The target is the SPOR domain-containing protein from Actinocatenispora, and the binder is a nanobody; residues are numbered sequentially along each chain.

Target sequence: MTVVRGWWNGQDDPVRRQQVVIHERSGRWRVDHLGPRESYEYVSCADPRQADAEAARFLARGTGWRPLT

Starting binder sequence: QVQLQESGGGLVQAGGSLRLSCAVSGSIFEIVPMGWYRQAPGKQREFVASIYGDLMPFYRDSVKGRFTISRDNAKNTVYLQMNSLKPEDTAVYYCNALIFLPDRPDEANYYWGQGTQVTVSS

Every structure and every verdict on binding below is computed; none comes from a laboratory measurement.

The first candidate carries two mutations in CDR3, L to V at position 98 and Y to K at position 110. The pair is predicted to be neutral against the starting design, which therefore remains the incumbent, the design that later candidates must beat. In the incumbent, L98 rests on the target's Y40 and Y110 lies against the target's E38. V98 keeps its contact, while K110 has little more than a glancing one. The whole binder also shifts: its Y37 moves from the target's P14 to E38, and F47 loses both its packing and its backbone hydrogen bond with D12. New contacts from E30 to the target's M1 and from V32 to Y40 may offset these losses.

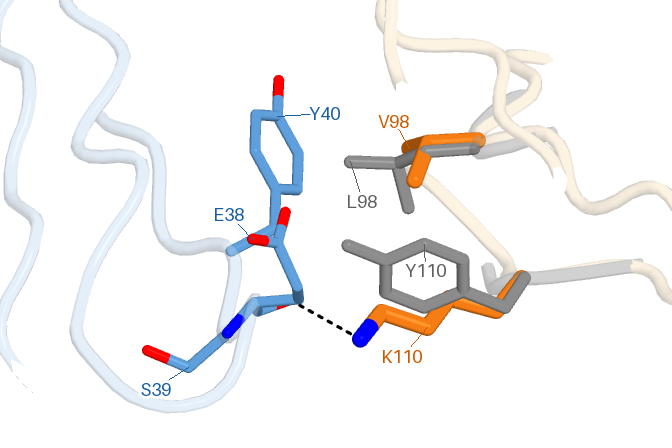
Close-up of L98V and Y110K beside the target's E38, S39 and Y40, with the old side chains in gray, the new ones in orange and the target's residues in blue. The close-ups each come from a single predicted structure, whose polar contacts are dashed; some don't hold up in repeat predictions, and the text doesn't count them.

The next candidate has a single mutation in CDR2, Y to I at position 52. By the model it is far less likely to bind than the incumbent, which stays in place. Y52 packs among the target's V3, V21, H23 and L34 and also hydrogen-bonds to D32. With I52 the model settles on no reliable placement, so there are no new contacts to compare. Isoleucine can fill greasy space but has no hydroxyl, and the loss of that polar group beside D32 is a likely part of the problem.

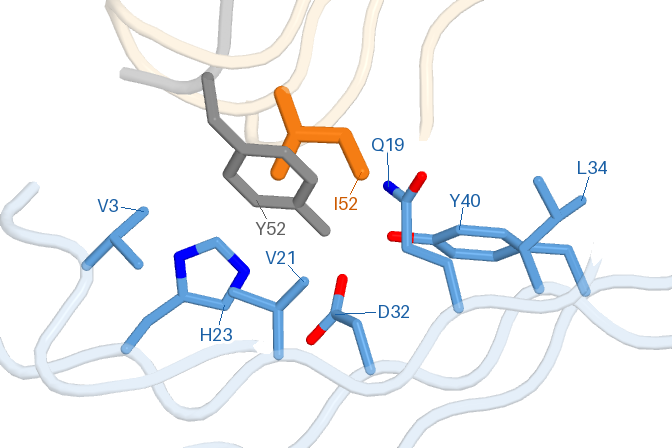
Close-up of Y52I with the target's V3, Q19, V21, H23, D32, L34 and Y40.

Two loops change together in the following candidate: F to S at position 29 in CDR1 and D to T at position 106 in CDR3. The pair is predicted to be beneficial, and this candidate becomes the incumbent. Residue 29 has no steady contact with the target before or after. Residue 106 hydrogen-bonds to the target's Y42 through its own backbone, and that bond survives the change of side chain. The only listed loss is the packing of the binder's R60 on D12. The contacts do not explain the gain, nor do they show which mutation matters more.

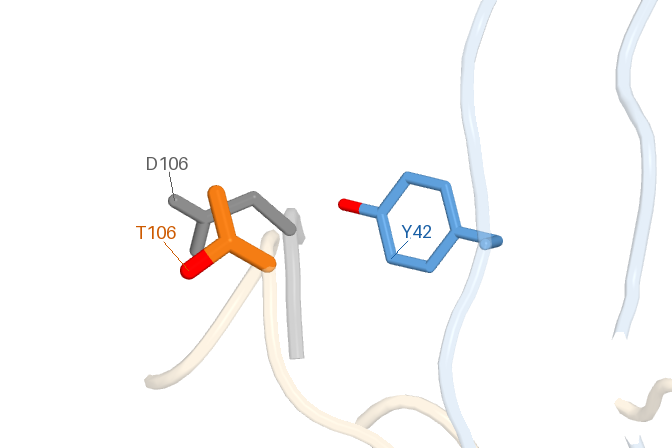
Close-up of D106T beside the target's Y42.

Y to K at position 110 now returns, this time alone. Predicted affinity decreases, and the incumbent is kept. The lysine forms a salt bridge with the target's E38 where the tyrosine had packed on it. Elsewhere, P33 gains packing on L34, Y37 a hydrogen bond to E38 and F47 packing on P14, but Y52 lets go of V3, M56 of T69, and W112 loses its hydrogen bond to E38. The new charge pair apparently does not repay the loss of the tyrosine's broad ring and the contacts that go with it.

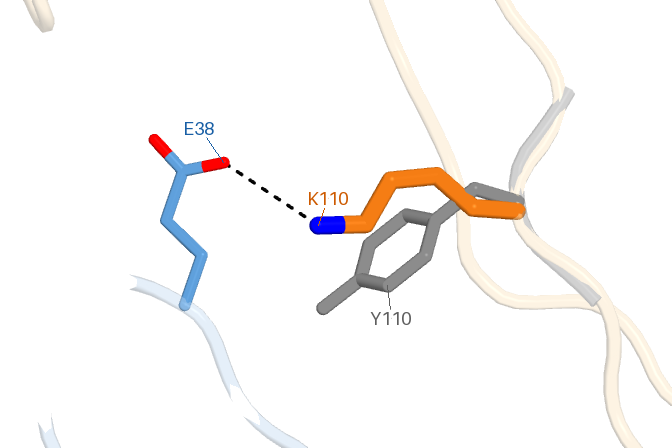
Close-up of Y110K beside the target's E38.

In CDR1, V to D at position 32 makes the next candidate. It is predicted to bind much more weakly, so the incumbent stands. The binder's V32 only brushes the target's R30, D32 and Y40, and the aspartate that replaces it has no steady contact at all. M56 also loses its packing on T69, and F100 its packing on Y40. A negative charge brought near the target's own D32 is a plausible cause, although the neighboring R30 could soften that repulsion.

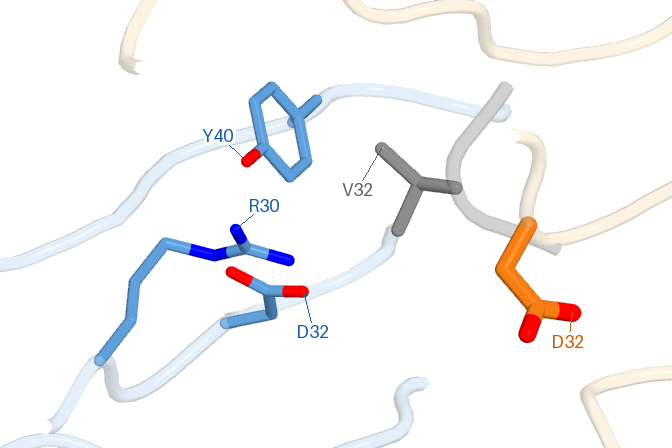
Close-up of V32D with the target's R30, D32 and Y40.

Another CDR3 pair follows: L to W at position 98 with Y to E at position 110. The model rates this candidate far less likely to bind, and the incumbent is unchanged. Before the change, L98 packs on the target's Y40 and Y110 on E38; afterwards neither residue can be placed with any certainty. A glutamate facing the target's E38 would be expected to meet like charge, but the pair cannot show how much of the damage is due to the tryptophan.

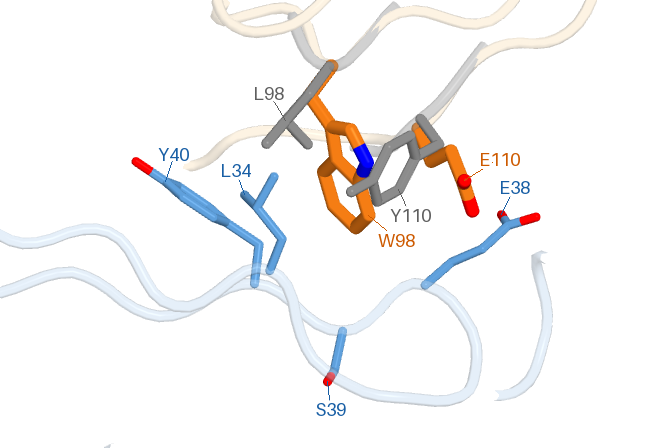
Close-up of L98W and Y110E with the target's L34, E38, S39 and Y40.

F to P at position 100, near the middle of CDR3, is predicted to be deleterious, and the incumbent remains. F100 packs on the target's Y40 and Y42, whereas P100 has no steady contact with either. The neighbors compensate in part: V32 reaches Y40, L98 reaches L34 and the side chain of T106 packs on Y42. Yet T106 loses its backbone hydrogen bond to Y42, and M56 its packing on T69. Proline is smaller and has no aromatic ring to lay against the two tyrosines, which probably accounts for much of the decline.

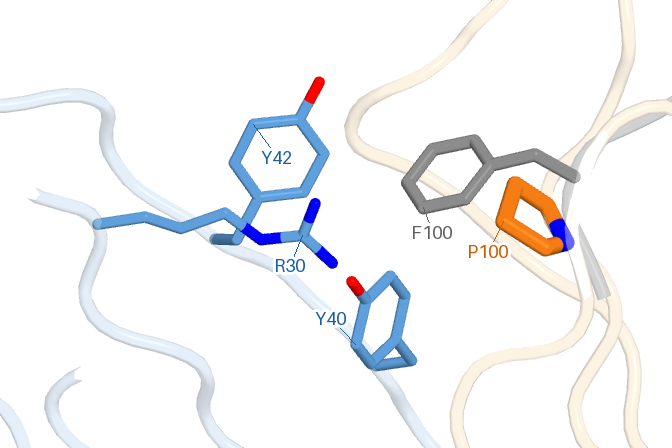
Close-up of F100P with the target's R30, Y40 and Y42.

The same position changes again in a candidate that combines F to I at position 100 with Y to L at position 110. Its predicted affinity falls sharply, and the incumbent holds. Both mutations replace an aromatic side chain with a branched aliphatic one, the first opposite the target's Y40 and Y42, the second opposite E38. No dependable placement emerges for either new residue. Losing two rings at once may be too much for this loop, though the share of each cannot be told.

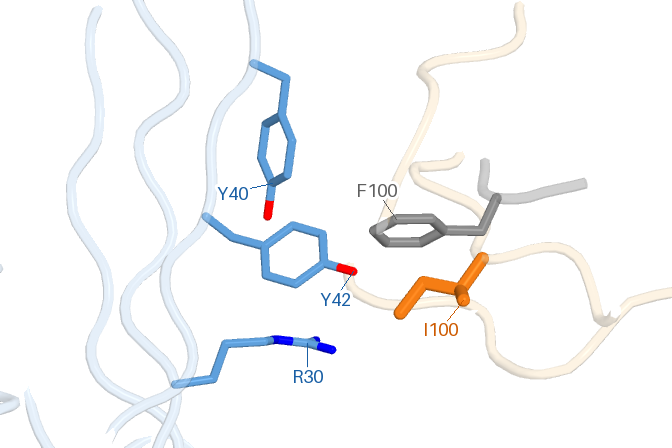
Close-up of F100I with the target's R30, Y40 and Y42.

Y to F at position 52 is joined by Y to R at position 110 in the next candidate, which is predicted to be strongly deleterious and does not displace the incumbent. Y52 packs on the target's V3, V21, H23, D32 and L34 and hydrogen-bonds to D32. Phenylalanine keeps the ring but cannot make that bond, which suggests that the hydroxyl counts. The inference is tentative, because R110 also replaces the tyrosine packed on E38 and the model finds no clear position for either newcomer.

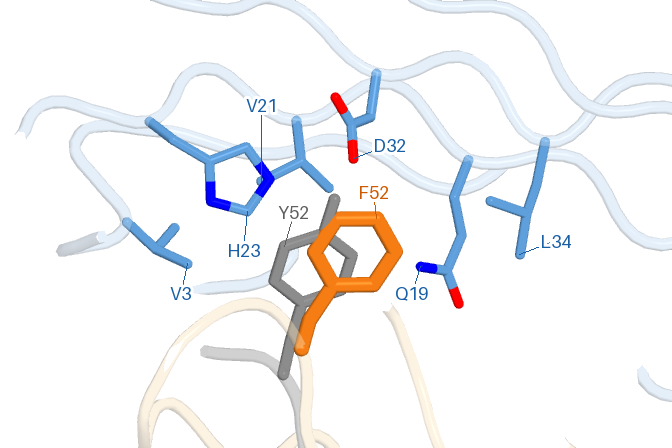
Close-up of Y52F with the target's V3, Q19, V21, H23, D32 and L34.

Next come F to Y at position 100 and Y to H at position 110, both in CDR3. By the model, this candidate is far less likely to bind, leaving the incumbent as it was. Tyrosine differs from phenylalanine only by a hydroxyl, and histidine is a smaller, more polar ring than tyrosine. Even so, the contacts with Y40 and Y42 on one side and E38 on the other give way to an unresolved arrangement. The added hydroxyl may sit poorly where F100 had been purely nonpolar, but H110 could equally be responsible.

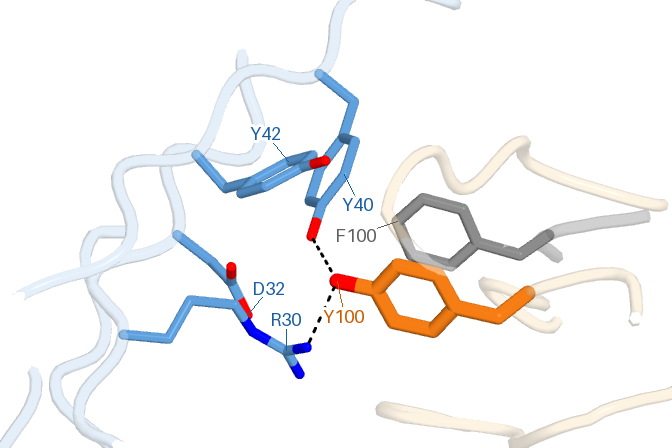
Close-up of F100Y with the target's R30, D32, Y40 and Y42.

A gentler pair replaces L with M at position 98 and Y with F at position 110. It is predicted to bind more weakly than the incumbent, which is retained. M98 still packs on the target's Y40 and adds L34; F110 still packs on E38. On contacts alone the candidate looks no poorer, so they do not explain the result. It does show that added nonpolar contact need not raise predicted affinity.

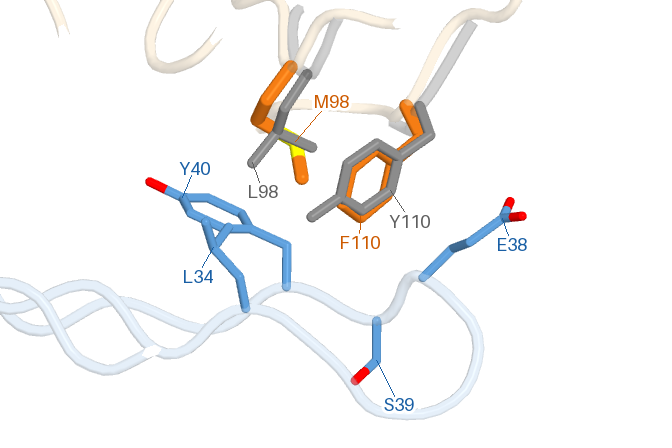
Close-up of L98M and Y110F with the target's L34, E38, S39 and Y40.

L to F at position 98 is tested by itself. Predicted affinity decreases greatly, and the incumbent stays. Both the leucine and the phenylalanine pack on the target's Y40, so the listed contact is kept while the prediction collapses. The likeliest reading is one of size: the larger, rigid ring may not fit comfortably in the space the leucine occupies.

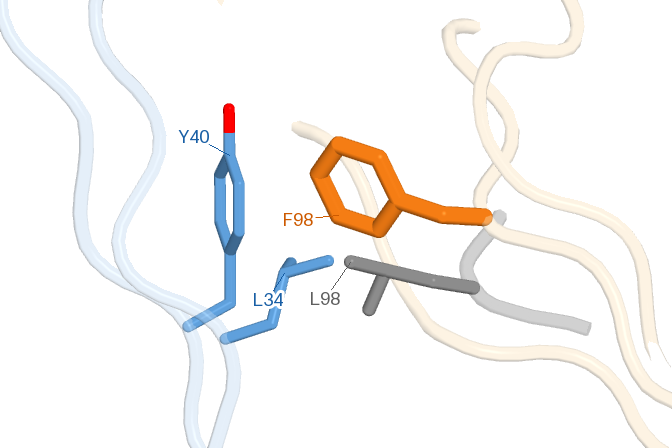
Close-up of L98F with the target's L34 and Y40.

The next candidate joins P to T at position 33 in CDR1 with D to L at position 54 in CDR2. It is predicted to bind more tightly and takes over as the incumbent. Neither site is a major contact: residue 33 only grazes the target's L34 before and after, and D54 loses a faint touch on M1 and T2. Around them, V32 gains packing on Y40, and Y37 both packs on and hydrogen-bonds to E38. Against that, Y52 leaves V3, M56 leaves T69 and W112 loses its hydrogen bond to E38. With gains and losses so mixed, the contacts give no clear reason, and the two mutations cannot be separated.

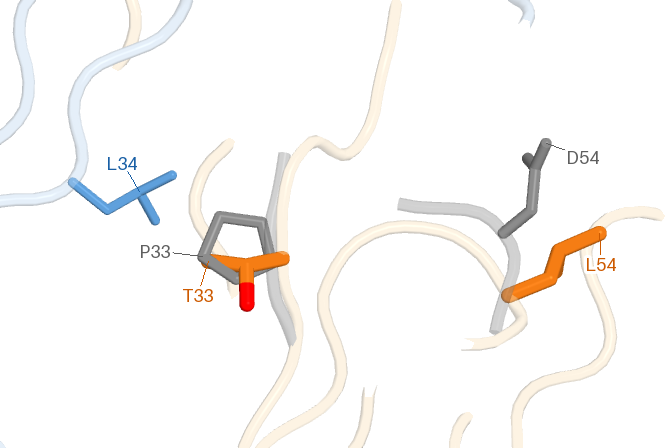
Close-up of P33T and D54L beside the target's L34.

F to D at position 58 in CDR2 and T to E at position 106 in CDR3 form the following pair. The model considers it far less likely to bind, and the incumbent is kept. F58 packs on the target's W8, R17 and Q19; D58 gains a salt bridge with R17 but abandons W8 and Q19. E106 loses the backbone hydrogen bond to Y42. Y37 also loses its packing on E38, and K64 its salt bridge with D12, while Y52 gains packing on D32. The small, charged aspartate probably cannot replace the ring's nonpolar surface, though E106 may share the blame.

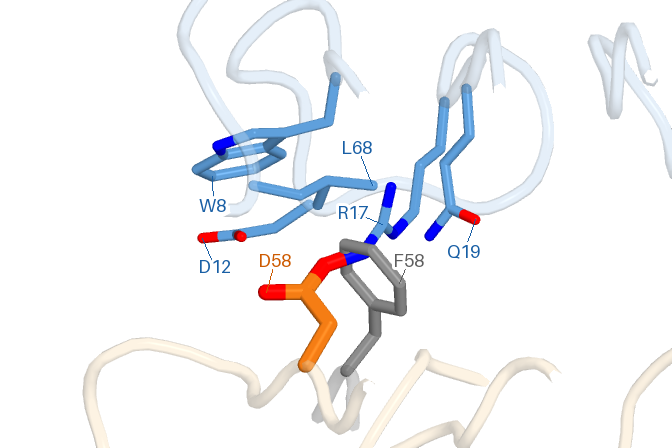
Close-up of F58D with the target's W8, D12, R17, Q19 and L68.

M to R at position 56, in CDR2, is predicted to be beneficial on its own, and the candidate becomes the incumbent. M56 packs on the target's L68. R56 instead packs on W8 and forms a salt bridge with D12, while the neighboring L55 takes up packing on V3 and L68. Y52 gains packing on D32, and V32 gives up Y40. Here a positive charge meeting the target's acidic D12 offers a simple likely reason for the improvement.

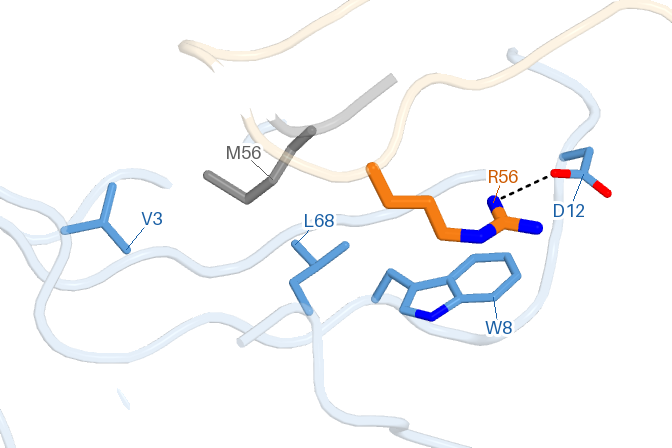
Close-up of M56R with the target's V3, W8, D12 and L68.

Y to E at position 52 is paired with A to V at position 108 in CDR3. This candidate is predicted to bind more weakly, so the incumbent remains. Y52 now packs on the target's V21, D32 and L34 and hydrogen-bonds to H23 and D32. E52 keeps V21 and the bond to H23, but its negative charge lies close to D32, a probable source of repulsion. V108 adds Y42 to the existing contact with Y40, and V32 regains Y40; F58 loses D12 and Y110 loses E38. The valine's own effect stays unknown.

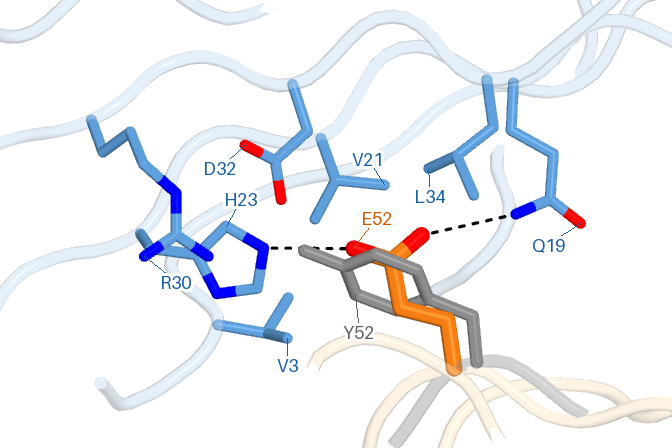
Close-up of Y52E with the target's V3, Q19, V21, H23, R30, D32 and L34.

L to V at position 98 reappears, now with E to M at position 107. The pair is predicted to be highly deleterious, and the incumbent is unaffected. V98 still packs on the target's Y40, residue 107 merely skims Y42 in both designs, and V32 gains Y40. The one listed loss is the hydrogen bond from S50 to R17. That seems a small change for so large a drop, and the contacts leave it largely unexplained.

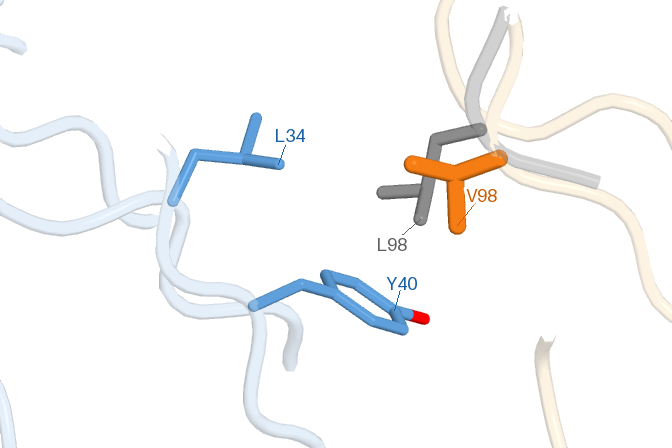
Close-up of L98V with the target's L34 and Y40.

F to L at position 58 stands alone in the next candidate. By the model it is far less likely to bind, and the incumbent stays. F58 packs on the target's W8, D12, R17 and Q19. L58 holds W8 and adds L68 but loses the other three. R56 loses both its packing on W8 and its salt bridge with D12, and Y52 its packing on D32; W112 gains packing on E38. Leucine is nonpolar too, so the wider reach of an aromatic ring is probably what this site misses.

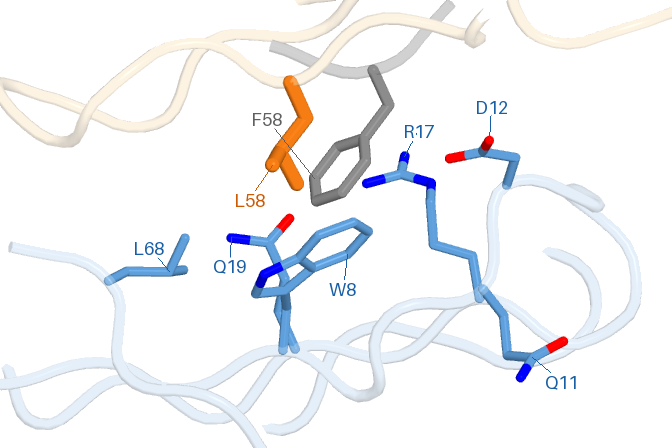
Close-up of F58L with the target's W8, Q11, D12, R17, Q19 and L68.

Y to D at position 52 and F to M at position 100 make up the last candidate. Its predicted affinity is far lower, and the incumbent is not replaced. The tyrosine's packing on V21, D32 and L34, its hydrogen bonds to H23 and D32, and the phenylalanine's packing on Y40 and Y42 all give way to a pose the model cannot fix. An aspartate near the target's D32 would be expected to repel it, but M100 removes a ring at the same time, so the cause remains shared.

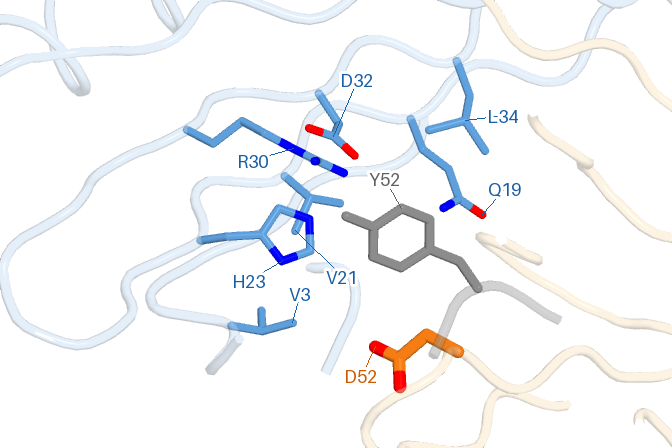
Close-up of Y52D with the target's V3, Q19, V21, H23, R30, D32 and L34.

The overall best is thus the design that carries F29S, P33T, D54L, M56R and D106T, and it is predicted to bind far more tightly than the starting design.

Final binder sequence: QVQLQESGGGLVQAGGSLRLSCAVSGSISEIVTMGWYRQAPGKQREFVASIYGLLRPFYRDSVKGRFTISRDNAKNTVYLQMNSLKPEDTAVYYCNALIFLPDRPTEANYYWGQGTQVTVSS

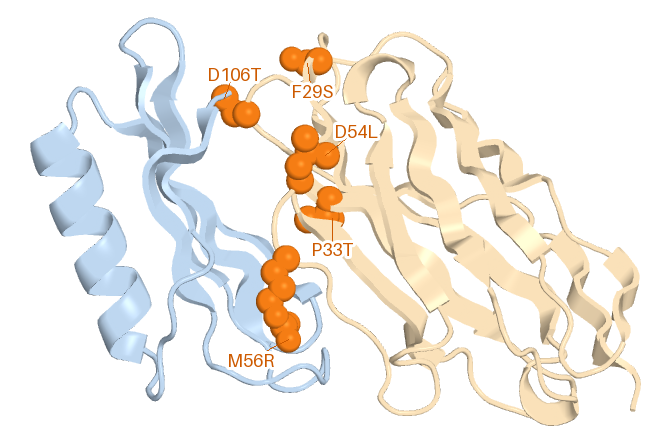
The whole final complex, with the target in pale blue, the binder in pale orange and the side chains that differ from the start as orange spheres.

Taken together, the predictions favor a binder that lays aromatic side chains across this target and places positive charge against its acidic D12. Position 52 favors tyrosine, whose ring packs on V21 and L34 while its hydroxyl can serve H23 and D32; isoleucine alone fares far worse, and phenylalanine, glutamate and aspartate all fall short in pairs. Position 58 favors phenylalanine over W8 and R17, since leucine alone is far worse and aspartate fails in company. Position 100 favors phenylalanine against Y40 and Y42: proline alone is worse, and the other replacements, all tested in pairs, are far worse.

Position 98 seems to want a side chain of leucine's size on Y40. Phenylalanine is clearly disfavored, while valine is neutral in one pair and far worse in another. Tyrosine is the safest choice at position 110, beside E38; lysine alone is worse, although it was tolerated once alongside V98. Arginine at position 56 is the clearest single gain, through D12 and W8. E30 with the target's R30, and K64 with D12, also make salt bridges in the final model, though neither was varied.

What to avoid is new negative charge near the target's D32 or E38, and extra bulk at position 98. The gains from F29S with D106T, and from P33T with D54L, are best kept as pairs, because nothing here shows which member of either is responsible.